# Antibody Fv variants against a GIY-YIG domain-containing protein

The target was a GIY-YIG domain-containing protein.

Target sequence: MKGVYILRIFLDRDKRIRIGSLDTIDFKKGLYAYVGSAMGGLEQRIGRHLRKNKKMHWHIDYLLGKAEIIKVLVRETNSKSEECTAAAELKKSGGAPVYGFGCSDCKCKSHLFYFKSLSMMKIDNYRLLKL

Starting Fv, with heavy (HC) and light (LC) chains each numbered sequentially: VH: QVQLVQSGAEVKKPGASVKVSCKGSGYTFTKHIMHWVRQAPGQRLEWIGEIDPKDGDTKYNQKFKGRVTLTVDISASTAYMELSSLRSEDTAVYYCARGRSGIGPGYPDIWGQGTLVTVSS VL: DVVMTQSPLSLPVTPGEPASISCRSSQSVQFSENLNFLNWYLQKPGQSPQLLIRGASNRASGVPDRFSGSGSGTDFTLKISRVEAEDVGVYYCMQSYESPLTFGQGTKVEIK

Computed backbone of the complex, before any changes:
Amino acid sequence: MKGVYILRIFLDRDKRIRIGSLDTIDFKKGLYAYVGSAMGGLEQRIGRHLRKNKKMHWHIDYLLGKAEIIKVLVRETNSKSEECTAAAELKKSGGAPVYGFGCSDCKCKSHLFYFKSLSMMKIDNYRLLKL
Amino acid sequence: QVQLVQSGAEVKKPGASVKVSCKGSGYTFTKHIMHWVRQAPGQRLEWIGEIDPKDGDTKYNQKFKGRVTLTVDISASTAYMELSSLRSEDTAVYYCARGRSGIGPGYPDIWGQGTLVTVSS
Amino acid sequence: DVVMTQSPLSLPVTPGEPASISCRSSQSVQFSENLNFLNWYLQKPGQSPQLLIRGASNRASGVPDRFSGSGSGTDFTLKISRVEAEDVGVYYCMQSYESPLTFGQGTKVEIK
């Protein structure tokens, strides 16, 4: 199953976290949404994000070492370009981008967004992934 | 060590143009917005604009309407600010400053040493 | 444009005494309950500006704990609990909530 996914993430307190090549970023306590794609398989990729013991590879791995995934949303698609479309929708919904996060190989400005509340994280045509 | 090194002071006549360079080192040049800010003698800091070195995307303060051009040379890790149609009120110290990544728009965290541009007849 | 207004503009201090600088924005620079796009800079005589406080209250690396920032929305304060001779210079608040980025007029802190 190929597609785009959104991780809804909670950080339980303010933390300064070194995010690979982005240097140390000041993260605020609260709610985040991360957009990713899994053209090799949604379940495998999401299973990797849920594991605590893993080799640090992507920017998101550093954040997930300090924060918890609270929900996963998915959309089946064969188009990787839907990743940046989802990022744009999250920004339009009121997400504050973390500039440069998770977008080394695309034209997007960010794939990680900070939100005032969970209700603002709305995105159309995604379904909750039951674990 | 993150460092921004700017080109030297310049003296220009009204109507001329100036191009200030800013070379970054000690960090990945394409991962950070580059800001440009000026300070006229005895005045507050004034934001000129910013450039994203990754794709050359720019934002400009409308006050400089059509007179400023920001560019980058990624291979040289160098940003440039060109200001045209110079006036005496453009006499200022011009700074480049690296944008720190974080929640929301990047903000200046590391500043160059400044470049004095003097516009006199 | 968001107008940033500082008070006072000149602040002569005796070493060892506290100092307090106010910054008010013409519009809210608060994104959320815990996030304000408000920064403080110090420009020492003859030097480039240096970041002191980010996000209204977070000290930059290497900034002594005698510096503290507070406030939200439109009203912000920088405090120095005990001023030292090395704290002389011009202090600026700056908002990064929207373009153009804008700075306050500056507060000149000097030893009297």

All structures and changes in binding were computed, and none was confirmed by measurement.

## CDR-H3 and CDR-L1

The first mutation was HC S101L, in CDR-H3. The starting design could not be placed reliably on the target, so Ser101 had no assignable contacts. The S101L variant was a keeper, predicted to bind far better, and it became the baseline. Leu101 rested against target Leu22, on a strand. Replacing a small hydroxyl side chain with a larger aliphatic one probably supplied a hydrophobic anchor for the loop.

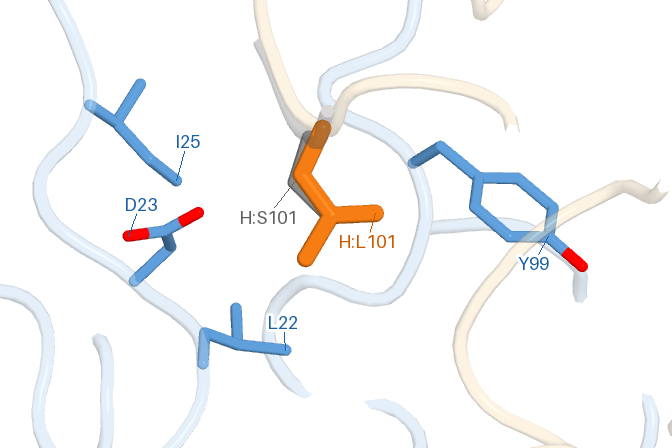
HC S101L is shown with the old side chain in gray, the new one in orange, and target Leu22, Asp23, Ile25 and Tyr99 in blue. These views use one predicted model apiece and draw its polar contacts as dashes; the text follows the consensus of the predictions, so the two can differ.

LC F31I replaced a CDR-L1 phenylalanine that lay against target Ala96, Tyr114 and Lys116. For predicted binding, F31I was strongly detrimental, and Phe31 stayed. The variant had no dependable pose from which to read contacts. The shorter, branched isoleucine likely could not cover the surface that the flat ring had spanned.

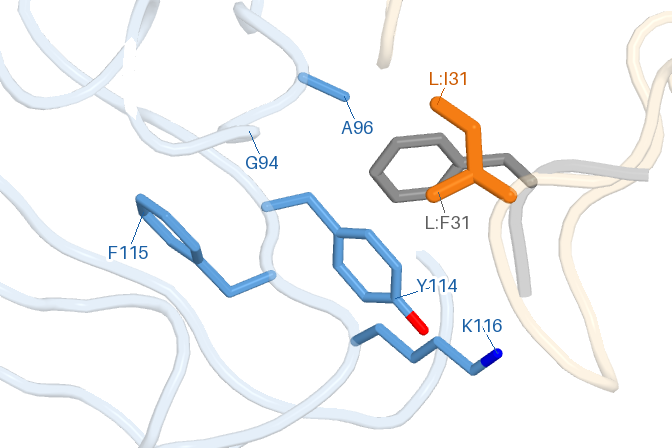
LC F31I is shown with target Ala96, Tyr114, Phe115 and Lys116.

HC R100N changed a CDR-H3 arginine that only grazed target Thr24. The variant gave a predicted affinity loss and was set aside. Asn100 made no lasting contact with the target. Elsewhere, HC Lys54 lost its hydrogen bond to the backbone of target Cys108, and HC Ile103 lost its packing with target Phe27. The arginine may therefore have helped position the loops despite contributing little contact itself.

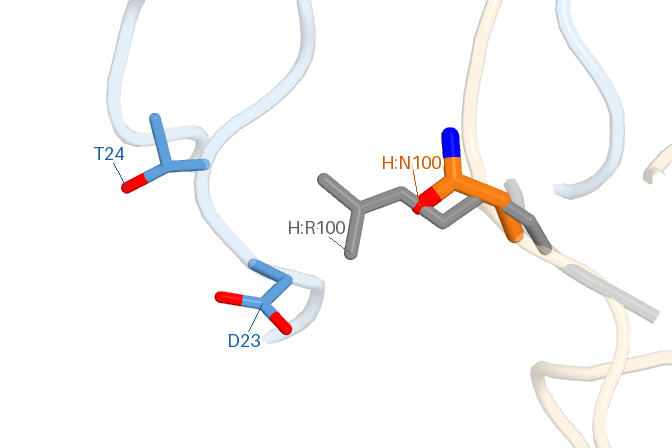
HC R100N is shown with target Asp23 and Thr24.

LC S32D put a carboxylate in place of a CDR-L1 serine that hydrogen-bonded to target Tyr114. In the predictions, the variant performed worse than the baseline, so Ser32 was retained. Asp32 kept the hydrogen bond and also leaned on target Lys116. HC Gly102 gained a backbone-to-backbone hydrogen bond with target Tyr99, while HC Ile103 again lost its packing with target Phe27. That hydrophobic loss, or the cost of stripping water from a charged group, may have outweighed the additions.

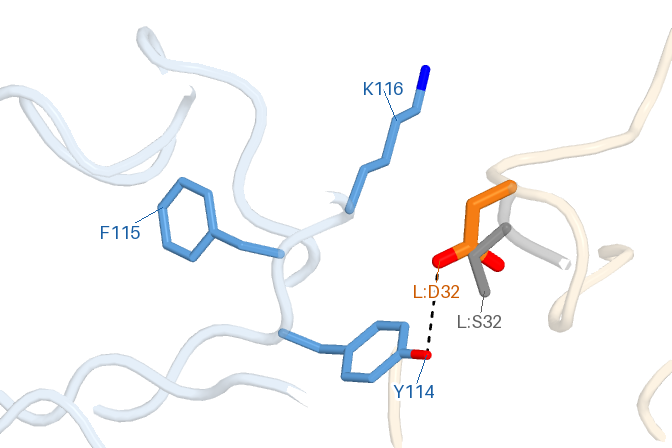
LC S32D is shown with target Tyr114, Phe115 and Lys116.

## CDR-H1 and the middle of CDR-H3

HC I33D replaced a CDR-H1 isoleucine that packed against Tyr99, in a target loop. The I33D variant was dropped, as it was predicted to bind worse. Asp33 made only glancing contact with the tyrosine. A short, charged side chain was probably a poor partner for the aromatic ring.

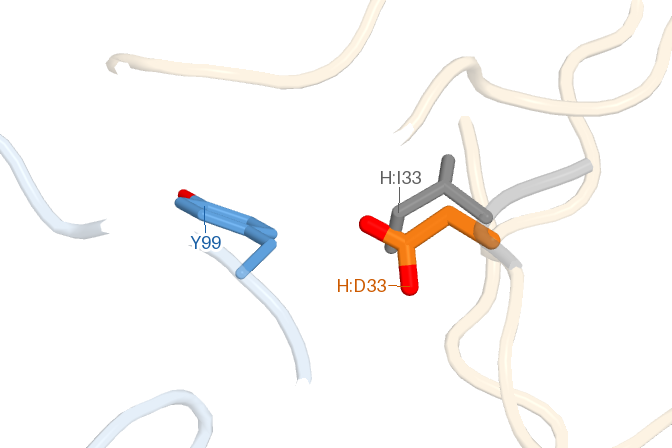
HC I33D is shown with target Tyr99.

HC I103V shortened by one carbon a CDR-H3 side chain nestled among target Phe27, Lys28, Tyr32 and Tyr114. For modelled binding, I103V was detrimental, and the baseline stood. Val103 still reached both tyrosines but no longer packed against Phe27 or Lys28, which suggested that it left the pocket underfilled.

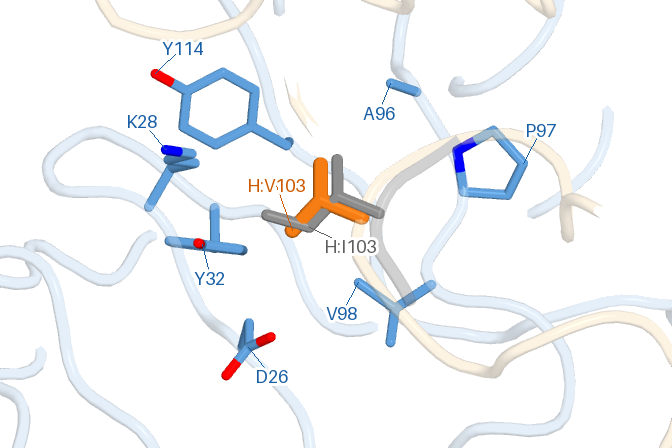
HC I103V is shown with target Asp26, Lys28, Tyr32, Val98 and Tyr114.

HC H32Y exchanged a CDR-H1 histidine that lightly brushed target Tyr99. The variant showed a loss of predicted affinity and was not carried forward. The new tyrosine hydrogen-bonded to the backbone of target Leu22. The contacts did not explain the decline.

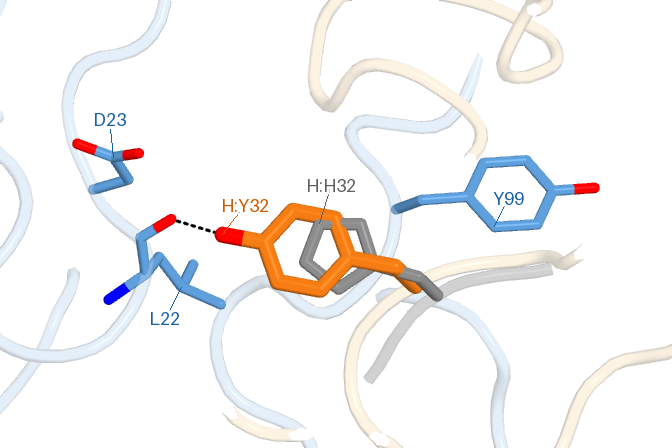
HC H32Y is shown with target Leu22, Asp23 and Tyr99.

HC I103Y placed an aromatic ring where the isoleucine met target Phe27, Lys28, Tyr32 and Tyr114. The variant was predicted to perform far worse than the baseline and was discarded. No trustworthy placement on the target emerged. Tyrosine was probably too bulky for the pocket. Together with the valine result, this pointed to a narrow size preference that isoleucine met.

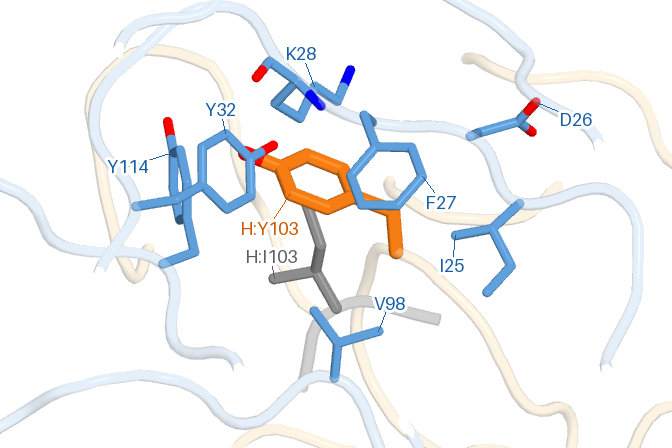
HC I103Y is laid onto the baseline pose, with target Ile25, Phe27, Lys28, Tyr32 and Tyr114.

## Around target Lys109 and Tyr99

HC D57T removed the charge from a CDR-H2 position that scarcely reached Lys109, in a target loop. The D57T variant was kept for its better predicted binding, and the baseline now carried both S101L and D57T. Thr57 formed a hydrogen bond to Lys109. A well-placed neutral partner apparently served the lysine better than an opposite charge that hardly engaged it.

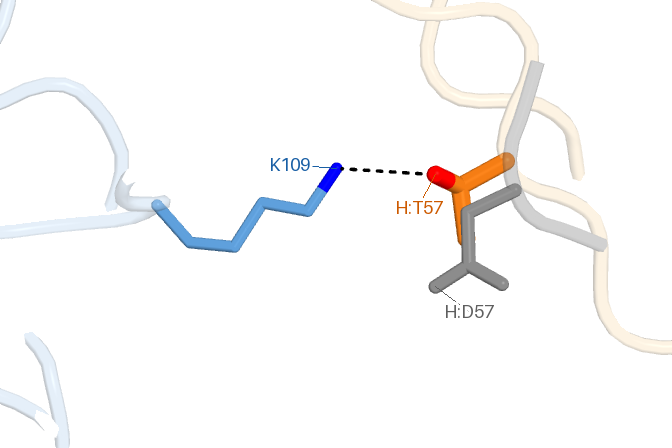
HC D57T is shown with target Lys109.

HC D52V replaced a CDR-H2 aspartate that formed a salt bridge with target Lys109 and both hydrogen-bonded to and packed against target Tyr99. For computed binding, D52V was detrimental, so Asp52 remained. Val52 touched both residues but could make neither polar interaction. Elsewhere, HC Lys31 gained a hydrogen bond to target Ser104, HC Thr57 packed against Lys109, and HC Arg98 formed a salt bridge with target Asp23. These additions seemingly did not make up for the missing carboxylate.

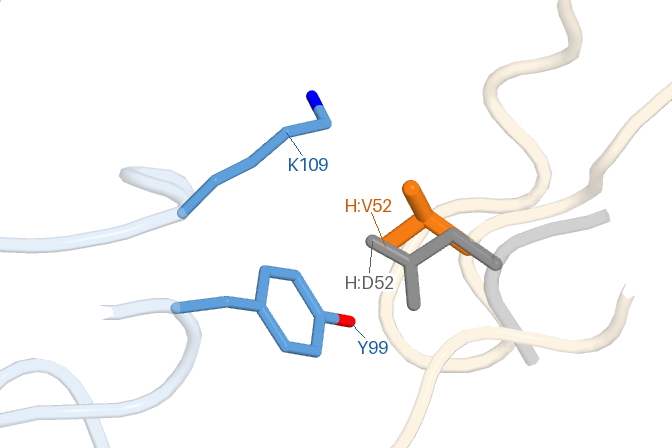
HC D52V is shown with target Tyr99 and Lys109.

HC I33W put an indole in place of the CDR-H1 isoleucine lying against target Tyr99. The variant came out at parity in predicted affinity, and the baseline kept Ile33. Trp33 packed against target Lys109 instead. One packing contact probably compensated for the other, whereas aspartate at this position had offered no replacement.

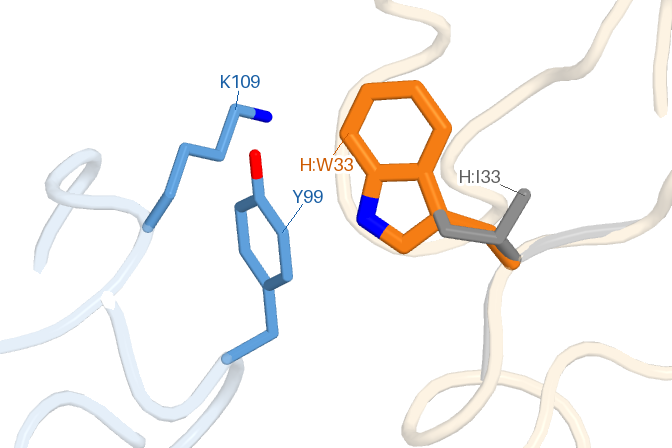
HC I33W is shown with target Tyr99 and Lys109.

## The glycines of CDR-H3

HC G106T added a side chain where glycine had made no persistent target contact. In the predictions, the variant performed far better than the baseline, and G106T was carried forward with S101L and D57T. Thr106 settled against target Tyr99. The gain likely came from covering more of that ring, and the branched side chain may also have limited the loop's flexibility.

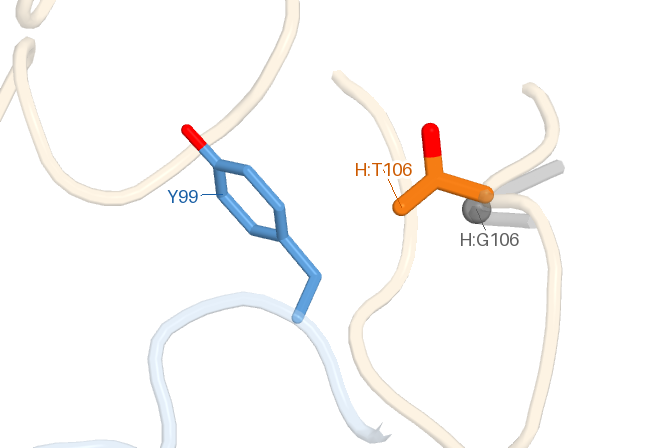
HC G106T is shown with target Tyr99.

HC G102K introduced a long, positively charged side chain at a glycine that skimmed target Ile25, Pro97, Val98 and Tyr99. The G102K variant was dropped, with far worse predicted binding. Its position on the target was too uncertain to assign contacts. The loop passed close to a target strand and loop here, and there was probably no room for lysine.

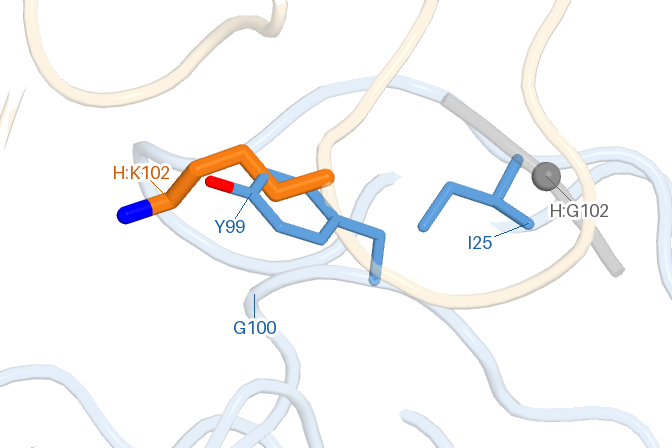
HC G102K is laid onto the baseline pose, with target Ile25, Tyr99 and Gly100.

HC G102A added a methyl group to the same glycine, beside target Ile25, Pro97, Val98 and Tyr99. For predicted binding, G102A was neutral, and Gly102 stayed. Ala102 made the same faint contacts, while HC Arg100 gained a hydrogen bond to the backbone of target Thr24. The space appeared to admit a very small side chain without rewarding it.

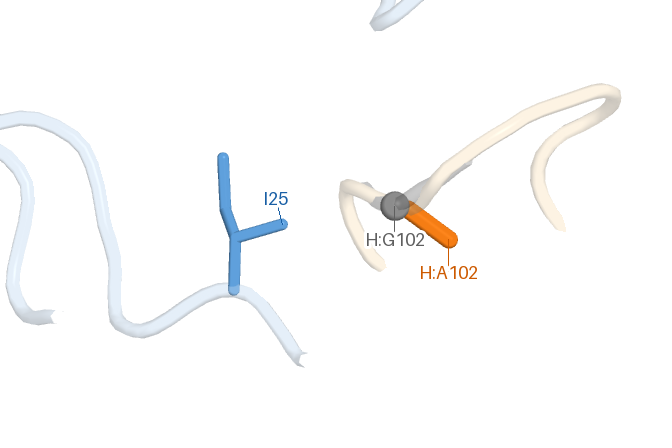
HC G102A is shown with target Ile25.

## The interface as a whole

The best design carried HC S101L, D57T and G106T. It was predicted to bind far better than the start, and its interface was modelled with confidence.

Final sequence: VH: QVQLVQSGAEVKKPGASVKVSCKGSGYTFTKHIMHWVRQAPGQRLEWIGEIDPKDGTTKYNQKFKGRVTLTVDISASTAYMELSSLRSEDTAVYYCARGRLGIGPTYPDIWGQGTLVTVSS VL: DVVMTQSPLSLPVTPGEPASISCRSSQSVQFSENLNFLNWYLQKPGQSPQLLIRGASNRASGVPDRFSGSGSGTDFTLKISRVEAEDVGVYYCMQSYESPLTFGQGTKVEIK

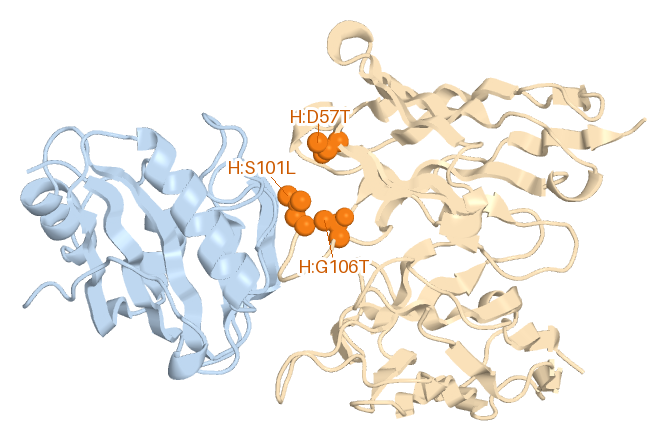
The final complex is shown with the target in pale blue, the binder in pale orange, and the side chains that differ from the start as orange spheres.

The predictions favored hydrophobic side chains of well-matched size along the target's strands. HC Leu101 covered target Leu22 and Asp23 and reached Tyr99 in the nearby loop, while HC Ile103 fitted among target Phe27, Lys28, Tyr32 and Tyr114. Around target Tyr114, they favored an aromatic ring at LC position 31 and a small, neutral hydrogen-bonding residue at LC position 32.

At target Tyr99 and Lys109, the preference was for packing combined with well-placed polar groups. HC Ile33 and Thr106 lay against the tyrosine, HC Asp52 engaged both residues, and HC Thr57 hydrogen-bonded to the lysine. Other modelled contacts went untested by mutation, including salt bridges from HC Asp55 to target Lys109 and from LC Arg54 to target Asp26.

The predictions disfavored shrinking or enlarging HC Ile103, removing the ring of LC Phe31 or the carboxylate of HC Asp52, and placing aspartate at HC position 33 or LC position 32. Positions with little direct contact also mattered, and added hydrogen bonds did not guarantee a gain. On the HC, the models favored keeping His32 and Arg100, with a residue as small as glycine or alanine at position 102.